Researcher: The target is an Ig-like domain of human obscurin-like protein 1. The site spans several strands and their adjoining loops.

Target sequence: PPVRVVAPEAAQTRVRSTPGGDLELVVHLSGPGGPVRWYKDGERLASQGRVQLEQAGARQVLRVQGARSGDAGEYLCDAPQDSRIFLVSVEEP

Starting antibody Fv: VH: QVQLQESGPGLVKPSETLSLTCTVSGFPVGTGSWHWVRQAPGKGLEWLGVIRGPRIKNYNTPFTSRLTISVDTSKNQFSLKLSSVTAADTAVYYCARSKQLGLAHWGQGTLVTVSS VL: EIVLTQSPDFQSVTPKEKVTITCRASQSVENFLHWYQQKPDQSPKLLIKHATTLVSGIPSRFSGSGSGTDFTLTINSLEAEDAATYYCQQTYDTTSTFGQGTKLEIK

Backbone model:
């Protein structure tokens, strides 16, 4: 059976982060399985450096440690039959 | 480096469909955020809509019934169709890519004139 | 839905002057506001993103300030090449909008 995104319900979500804080984007799927892909501004993300991609069952998480202005962007969580966009800004000091 | 190029007919008859294509080089179109913006002669910029990834679309309110934005990943292009055009749709049409929410890359623009 | 009103519509300016352009939103857009420069017969060019962040390659004489509903673009020492039309854009709403533009001409 196809896996869908159940949260967030809205296709697009605004997120505002402060410099130095951690950015956390969470997607809940209708069940475990079905890989998701994360992108920032269209570029595929992988766990590296300050970026960590995690999954636990139906929960999919992107974390960016110590957010900076360059971490602002359009983050796509792309599942096989569903997608979610997070529009992220980071407040400058 | 990302480059965008608009193409399509420069003249469209009233009541017909305006159809434009933006060819993208240097970046895969399938996962980015791709916008259409227009500018009537002597006027300001008007945002028409966006497609983010291949599935998520937002259109400016006056255009929701007439506008379609779509992606063709095999040709690395995205397109605009605007139906039932009138002289008010005469404008330079730009395609653009957003990065960090700002429109960071723009095509050179193409003038479309709606006239008999 | 969200209307951006720029002020002034037009300004004739002298080189080396400090120039300010304002953008007022009809409701809060937080810091989801961006500034563009457009010279005649050219595509717009992104100057400032998220109200205050200067885009790489843009001269440091440009700066942005503000949050919420009131935003300012400042050119600290105007140069002749800065003659252009300037636009603000909000990306807070799913329907993005531009301000009406501010045209700067050299005196």
């Amino acid at each position: 059976p196809p896996v869908r995104v159940v949260a967030p319900e809205a296709a697009q979500t605004r997120v505002r982060s402060t410099p130095g804080g951690d950015l956390e984007l969470v997607v809940h799927l209708s069940g475990p399985g079905g890989p998701v892909r994360w992108y920032k501004d269209g570029e595929r993300l992988a766990s590296q450096g300050r970026v960590q991609l995690e999954q636990a069952g139906a929960r999919q998480v992107l974390r960016v440690q110590g957010a900076r202005s360059g971490d602002a962007g359009e983050y796509l969580c792309d599942a096989p039959q569903d997608s979610r966009i997070f529009l992220v800004s980071v407040e400058e000091p | 480096q990302v480059q965008l190029q608009e193409s399509g007919p420069g003249l469209v008859k009233p009541s017909e469909t305006l159809s434009l294509t933006c060819t993208v080089s240097g970046f895969p179109v399938g996962t980015g955020s791709w916008h259409w913006v227009r500018q009537a002669p002597g006027k300001g910029l008007e945002w028409l809509g966006v497609i983010r990834g291949p599935r998520i679309k937002n259109y400016n309110t006056p255009f929701t019934s007439r506008l379609t934005i779509s992606v063709d990943t095999s040709k690395n292009q995205f397109s605009l169709k605007l139906s039932s055009v009138t002289a008010a749709d005469t404008a330079v049409y730009y395609c653009a890519r957003s990065k960090q929410l700002g429109l960071a890359h723009w095509g050179q623009g193409t003038l479309v004139t709606v006239s008999s | 839905e969200i209307v951006l009103t720029q002020s002034p519509d037009f300004q004739s300016v002298t080189p080396k002057e400090k120039v300010t352009i304002t953008c007022r939103a009809s409701q809060s857009v937080e810091n989801f506001l961006h500034w563009y420069q457009q010279k005649p017969d050219q595509s717009p060019k992104l100057l400032i993103k998220h109200a205050t962040t200067l885009v790489s390659g843009i001269p440091s004489r440009f700066s942005g300030s503000g949050s919420g509903t009131d935003f300012t673009l400042t050119i600290n020492s105007l140069e002749a090449e800065d003659a252009a039309t300037y636009y603000c854009q909000q990306t807070y709403d799913t329907t993005s909008t531009f301000g009406q533009g501010t045209k700067l001409e050299i005196k």

Modeller: All structures and binding effects here are computed predictions, not experimental findings. HC and LC mark the antibody's heavy and light chains, and numbering is sequential along each chain.

Researcher: The first design changes F to H at HC position 27, N to Q at LC 31 and T to Y at LC 53. On the target, the phenylalanine touches G42 and E43, the asparagine hydrogen-bonds to S89, and the threonine grazes S69 and E92. Which binds more strongly, this or the start?

Modeller: The start is predicted to, and remains the parent sequence. HC H27 hydrogen-bonds to target E43, LC Q31 to target E91, and LC Y53 to the target's V90 backbone. However, the pose shifts and HC T31 leaves target Y39 and G42, possibly outweighing those gains.

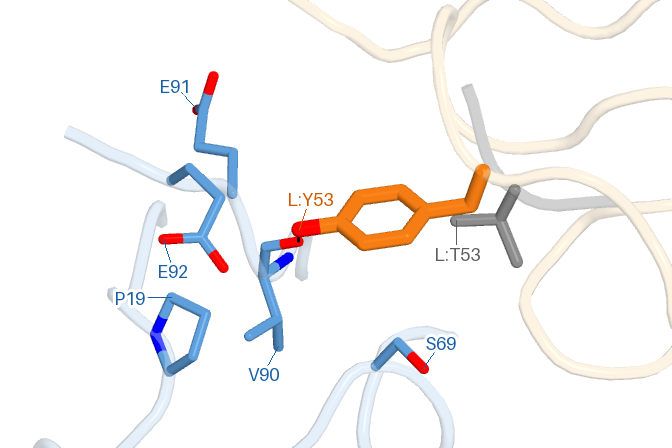
T to Y at LC 53, old side chain gray and new orange, with target S69, V90 and E91 in blue. The close-ups each come from a single predicted structure, whose polar contacts are dashed; the text follows the consensus of the predictions, so the two can differ.

Researcher: Next come R to Y at HC 52 and N to Q at HC 58. Both old residues hydrogen-bond to target Q12, and the arginine also salt-bridges target E74 and touches I85. Does affinity go up or down?

Modeller: Up, in the prediction, so both edits enter the parent sequence. HC Y52 lies against target Q12, I85 and L87, while HC Q58 keeps the hydrogen bond. Covering hydrophobic surface with a ring may repay the lost salt bridge, though neither edit is isolated.

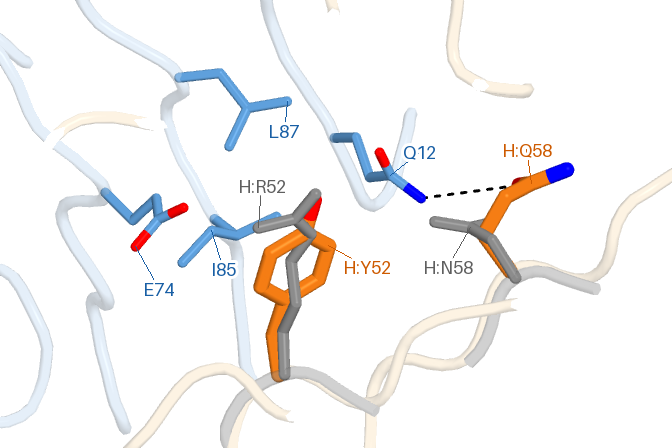
R to Y at HC 52 and N to Q at HC 58, with target Q12, E74, I85 and L87.

Researcher: Take Y to N at HC 52, removing that ring, with L to F at HC 101, where leucine touches target E74 and L87. What does this do to binding?

Modeller: It greatly impairs predicted binding. HC F101 additionally reaches target G73 and V88, but HC N52 touches only target I85. Asparagine probably covers that patch poorly, although the bulkier phenylalanine could share the blame.

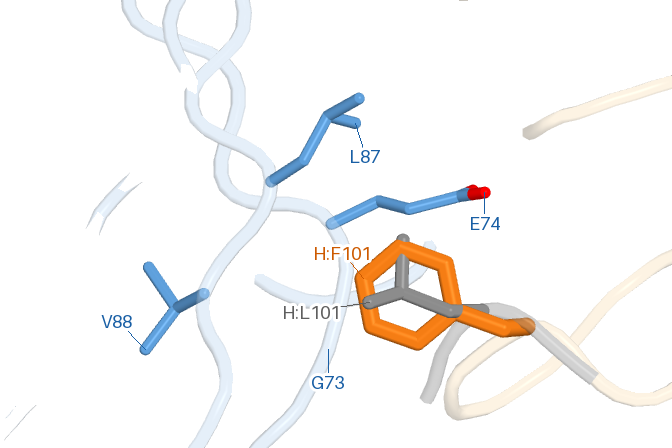
L to F at HC 101, with target G73, E74, L87 and V88.

Researcher: Consider Q to Y at HC 58 and Q to I at HC 100. The former glutamine hydrogen-bonds to target Q12, the latter to target D41 and the G70 and A72 backbone. Is the interaction reinforced?

Modeller: No, it is predicted to be severely undermined. No reliable bound arrangement emerges, so contacts cannot explain why.

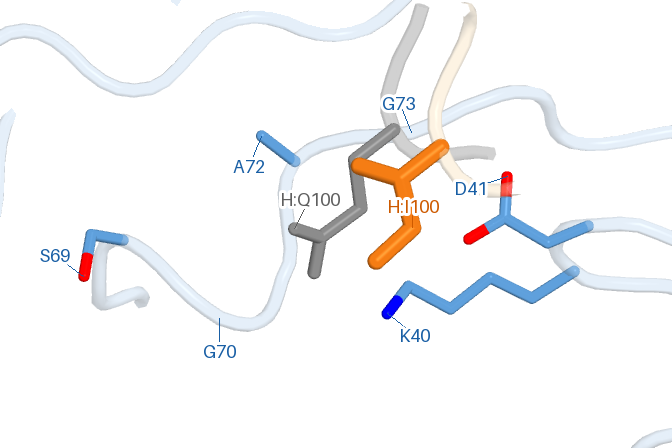
Q to I at HC 100, with target D41, G70, A72 and G73.

Researcher: What happens with Y to F at LC 92 and D to S at LC 93? The tyrosine rests against target R14 and bonds to it through its backbone; the aspartate has no lasting contact.

Modeller: Modelled binding stays about level, and neither edit is kept. LC F92 preserves those contacts and LC S93 only brushes target R14, suggesting the tyrosine's hydroxyl is dispensable.

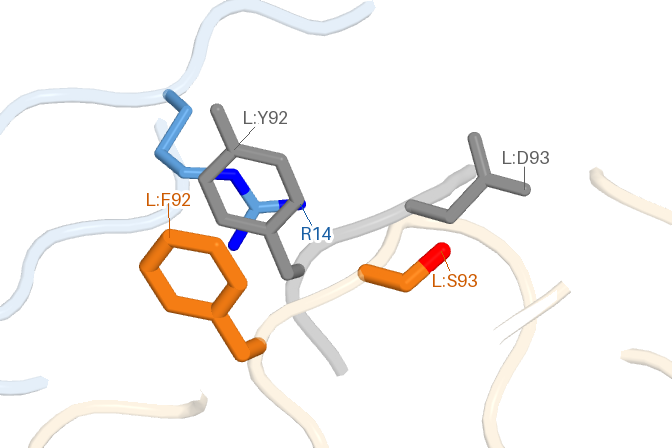
Y to F at LC 92 and D to S at LC 93, with target R14.

Researcher: Characterise E to G at LC 30, Y to A at LC 92 and D to S at LC 93. The glutamate salt-bridges target R16, while the other two sit as before.

Modeller: Slightly favourable for predicted binding, and all three join the parent sequence. LC G30 gives up the salt bridge, but LC T91, A92 and S93 all hydrogen-bond to target R14 through their backbones. Smaller side chains may let this loop settle around the arginine.

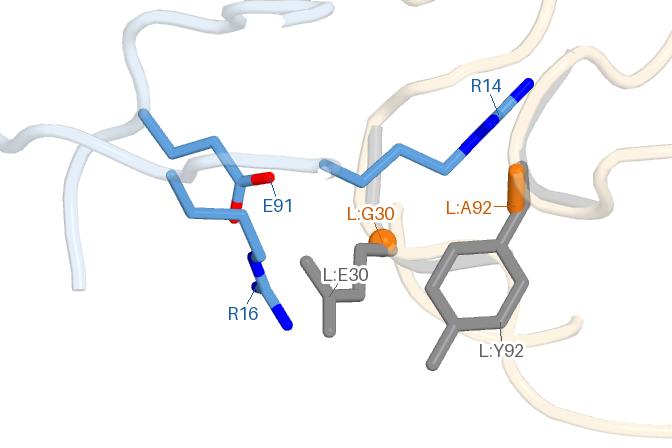
E to G at LC 30 and Y to A at LC 92, with target R14, R16 and E91.

Researcher: Rank T to E at LC 53 plus T to N at LC 94 against the parent sequence. The first threonine has no stable partner, and the second touches target Q12.

Modeller: They look equivalent in the prediction, so the parent sequence stands. LC E53 skims target S69, and LC N94 adds a hydrogen bond to target R14. HC Q100 loses its bonds to the target backbone, perhaps cancelling that gain.

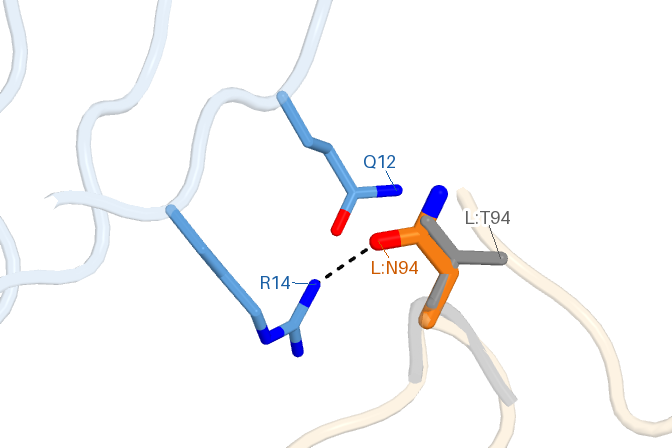
T to N at LC 94, with target Q12 and R14.

Researcher: Do A to F at LC 92 and T to D at LC 94 push affinity up or down? The alanine's backbone bonds to target R14, and the threonine meets target Q12.

Modeller: Neither direction is predicted, and they are not kept. LC F92 retains the backbone bond and LC D94 salt-bridges target R14. The cost of stripping water from those charges may offset their attraction.

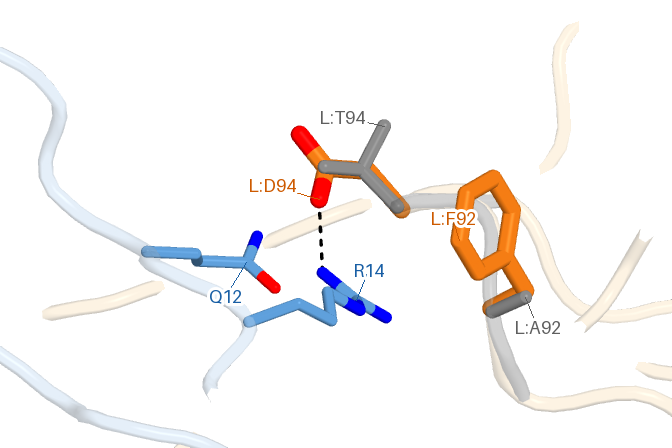
T to D at LC 94 and A to F at LC 92, with target Q12 and R14.

Researcher: Explain the effect of F to N at HC 27, R to H at HC 55 and S to Y at LC 93. On the target, the phenylalanine covers G42 and E43, the arginine runs along P80 to S83, and the serine's backbone holds R14.

Modeller: They impair computed binding. LC Y93 keeps the backbone bond, but HC N27 and H55 scarcely reach the target. The shorter HC side chains are the likelier cause.

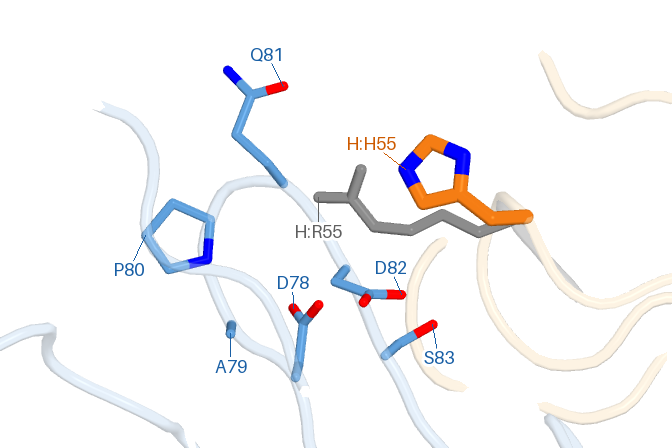
R to H at HC 55, with target D78 through S83.

Researcher: Now A to F at LC 92 and T to D at LC 94 return, with Y to Q at HC 52, whose ring covers target Q12, I85 and L87. Is the interaction likely to be reinforced?

Modeller: No, it is expected to weaken. HC Q52 hydrogen-bonds to target Q12 and touches I85, but loses L87. Because the LC pair alone is neutral, this points to HC 52, where a polar amide apparently cannot replace the ring.

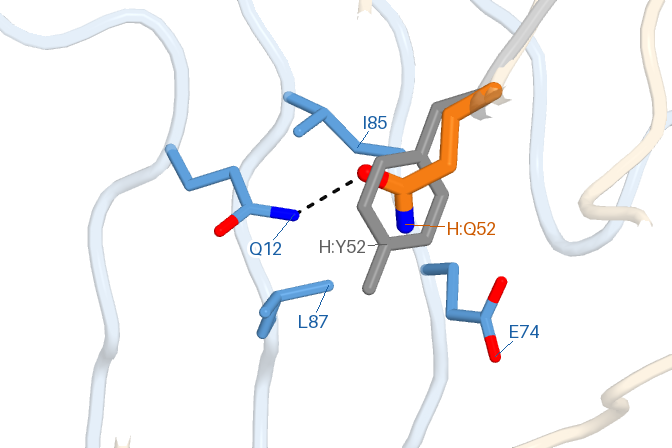
Y to Q at HC 52, with target Q12, E74, I85 and L87.

Researcher: What happens with Q to E at HC 100, S to D at LC 93 and T to H at LC 94? On the target, the glutamine meets D41, G70, A72 and G73, the serine R14, and the threonine Q12.

Modeller: Predicted binding stays about level, leaving the parent sequence unchanged. HC E100 salt-bridges target K40 but sits near the negative D41, so attraction and repulsion may cancel. LC D93 keeps the backbone bond, and LC H94 makes little contact.

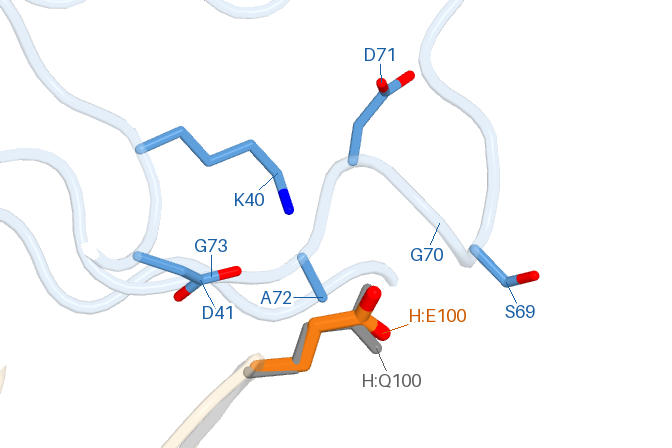
Q to E at HC 100, with target K40, D41, G70 and A72.

Researcher: Characterise R to K at HC 55, S to N at HC 98 and L to F at HC 101. On the target, the arginine hydrogen-bonds to P80 and S83, the serine to E74, and the leucine contacts G73, E74 and L87.

Modeller: Unfavourable: modelled binding suffers. HC K55 salt-bridges target D78 and HC F101 reaches target V88, yet HC 98 and 101 both lose their hydrogen bonds to target E74. Larger residues may fit poorly around that glutamate.

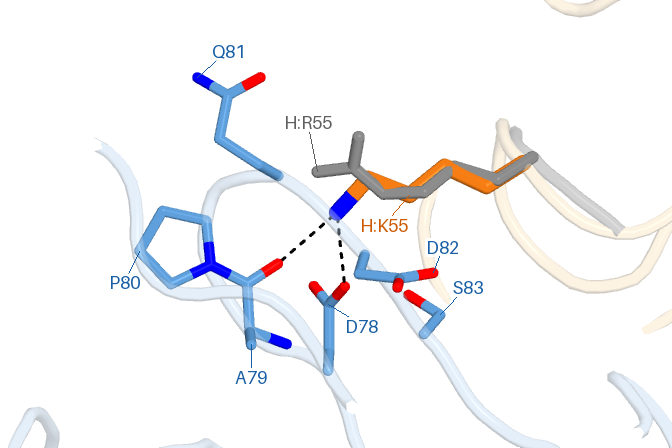
R to K at HC 55, with target D78, A79, D82 and S83.

Researcher: Rank Y to M at HC 52 with S to K at HC 98. These replace the ring on target Q12, I85 and L87 and the hydroxyl bonded to target E74.

Modeller: The parent sequence is predicted to bind far more strongly. HC M52 touches target E74 and HC K98 salt-bridges it, but the pose shifts and the ring's contacts disappear. Losing the ring, accommodating a long lysine, or both could be responsible.

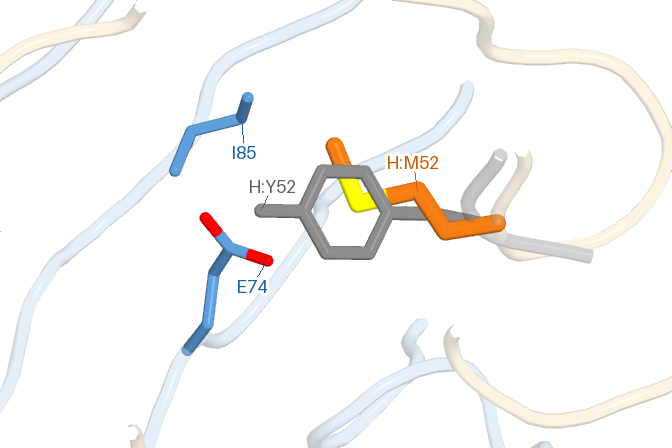
Y to M at HC 52, with the old binder overlaid on the new pose beside target E74 and I85.

Researcher: Which way do I to N at HC 56 and K to H at HC 99 push affinity? The isoleucine nestles against target A11, S83, R84 and I85, and the lysine against target D41.

Modeller: Slightly down, as computed. HC H99 keeps its contact, while HC N56 hydrogen-bonds to target A11 and S83. Those bonds may not repay the lost nonpolar packing, and neighbouring HC R55 also loses contacts.

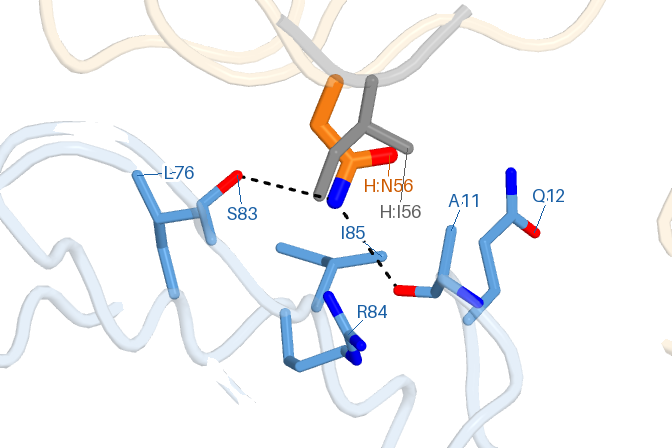
I to N at HC 56, with target A11, S83, R84 and I85.

Researcher: What do F to L at LC 32 and T to N at LC 94 do? The phenylalanine touches target R14, R16 and S89, and the threonine target Q12.

Modeller: They slightly enhance predicted binding, and both are kept. LC L32 touches only target S89, while LC N94 hydrogen-bonds to target R14. That asparagine also appears in a neutral design, so the leucine or the combination may matter; the contacts do not settle it.

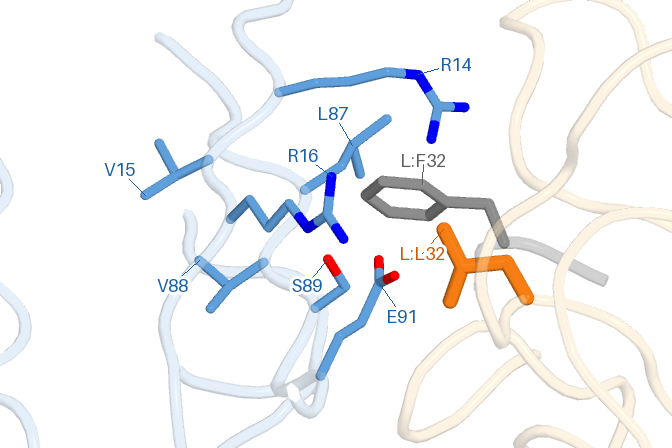
F to L at LC 32, with target R14, R16 and S89.

Researcher: Which design is best overall?

Modeller: That last one, which is predicted to bind far better than the start. It carries HC Y52 and Q58, with LC G30, L32, A92, S93 and N94.

Its sequence: VH: QVQLQESGPGLVKPSETLSLTCTVSGFPVGTGSWHWVRQAPGKGLEWLGVIYGPRIKQYNTPFTSRLTISVDTSKNQFSLKLSSVTAADTAVYYCARSKQLGLAHWGQGTLVTVSS VL: EIVLTQSPDFQSVTPKEKVTITCRASQSVGNLLHWYQQKPDQSPKLLIKHATTLVSGIPSRFSGSGSGTDFTLTINSLEAEDAATYYCQQTASNTSTFGQGTKLEIK

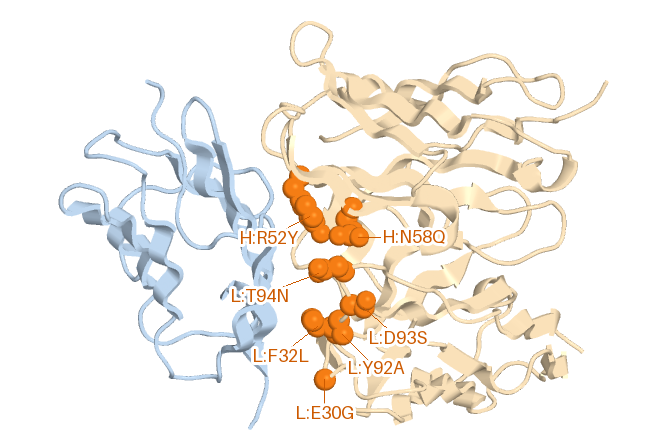
The final complex, target pale blue and binder pale orange, with side chains that differ from the start as orange spheres.

Researcher: What does this target want from a binder?

Modeller: The predictions favour tyrosine at HC 52 and isoleucine at HC 56 over the hydrophobic surface around target I85. They favour small hydroxyls at HC 33 and 98 bonding to target E74, with HC L101 alongside. HC F27, R55, Q58 and Q100 supply surrounding contacts, though grouped edits blur their individual worth. Target R14 is held by the backbone of LC 91 to 93, where positions 92 and 93 need only small side chains, and by LC N94.

The predictions disfavour removing the HC 52 ring and, less certainly, enlarging HC 98 or 101 or shortening HC 27 or 55. They also give no reason to trade existing packing or hydrogen bonds for a new salt bridge.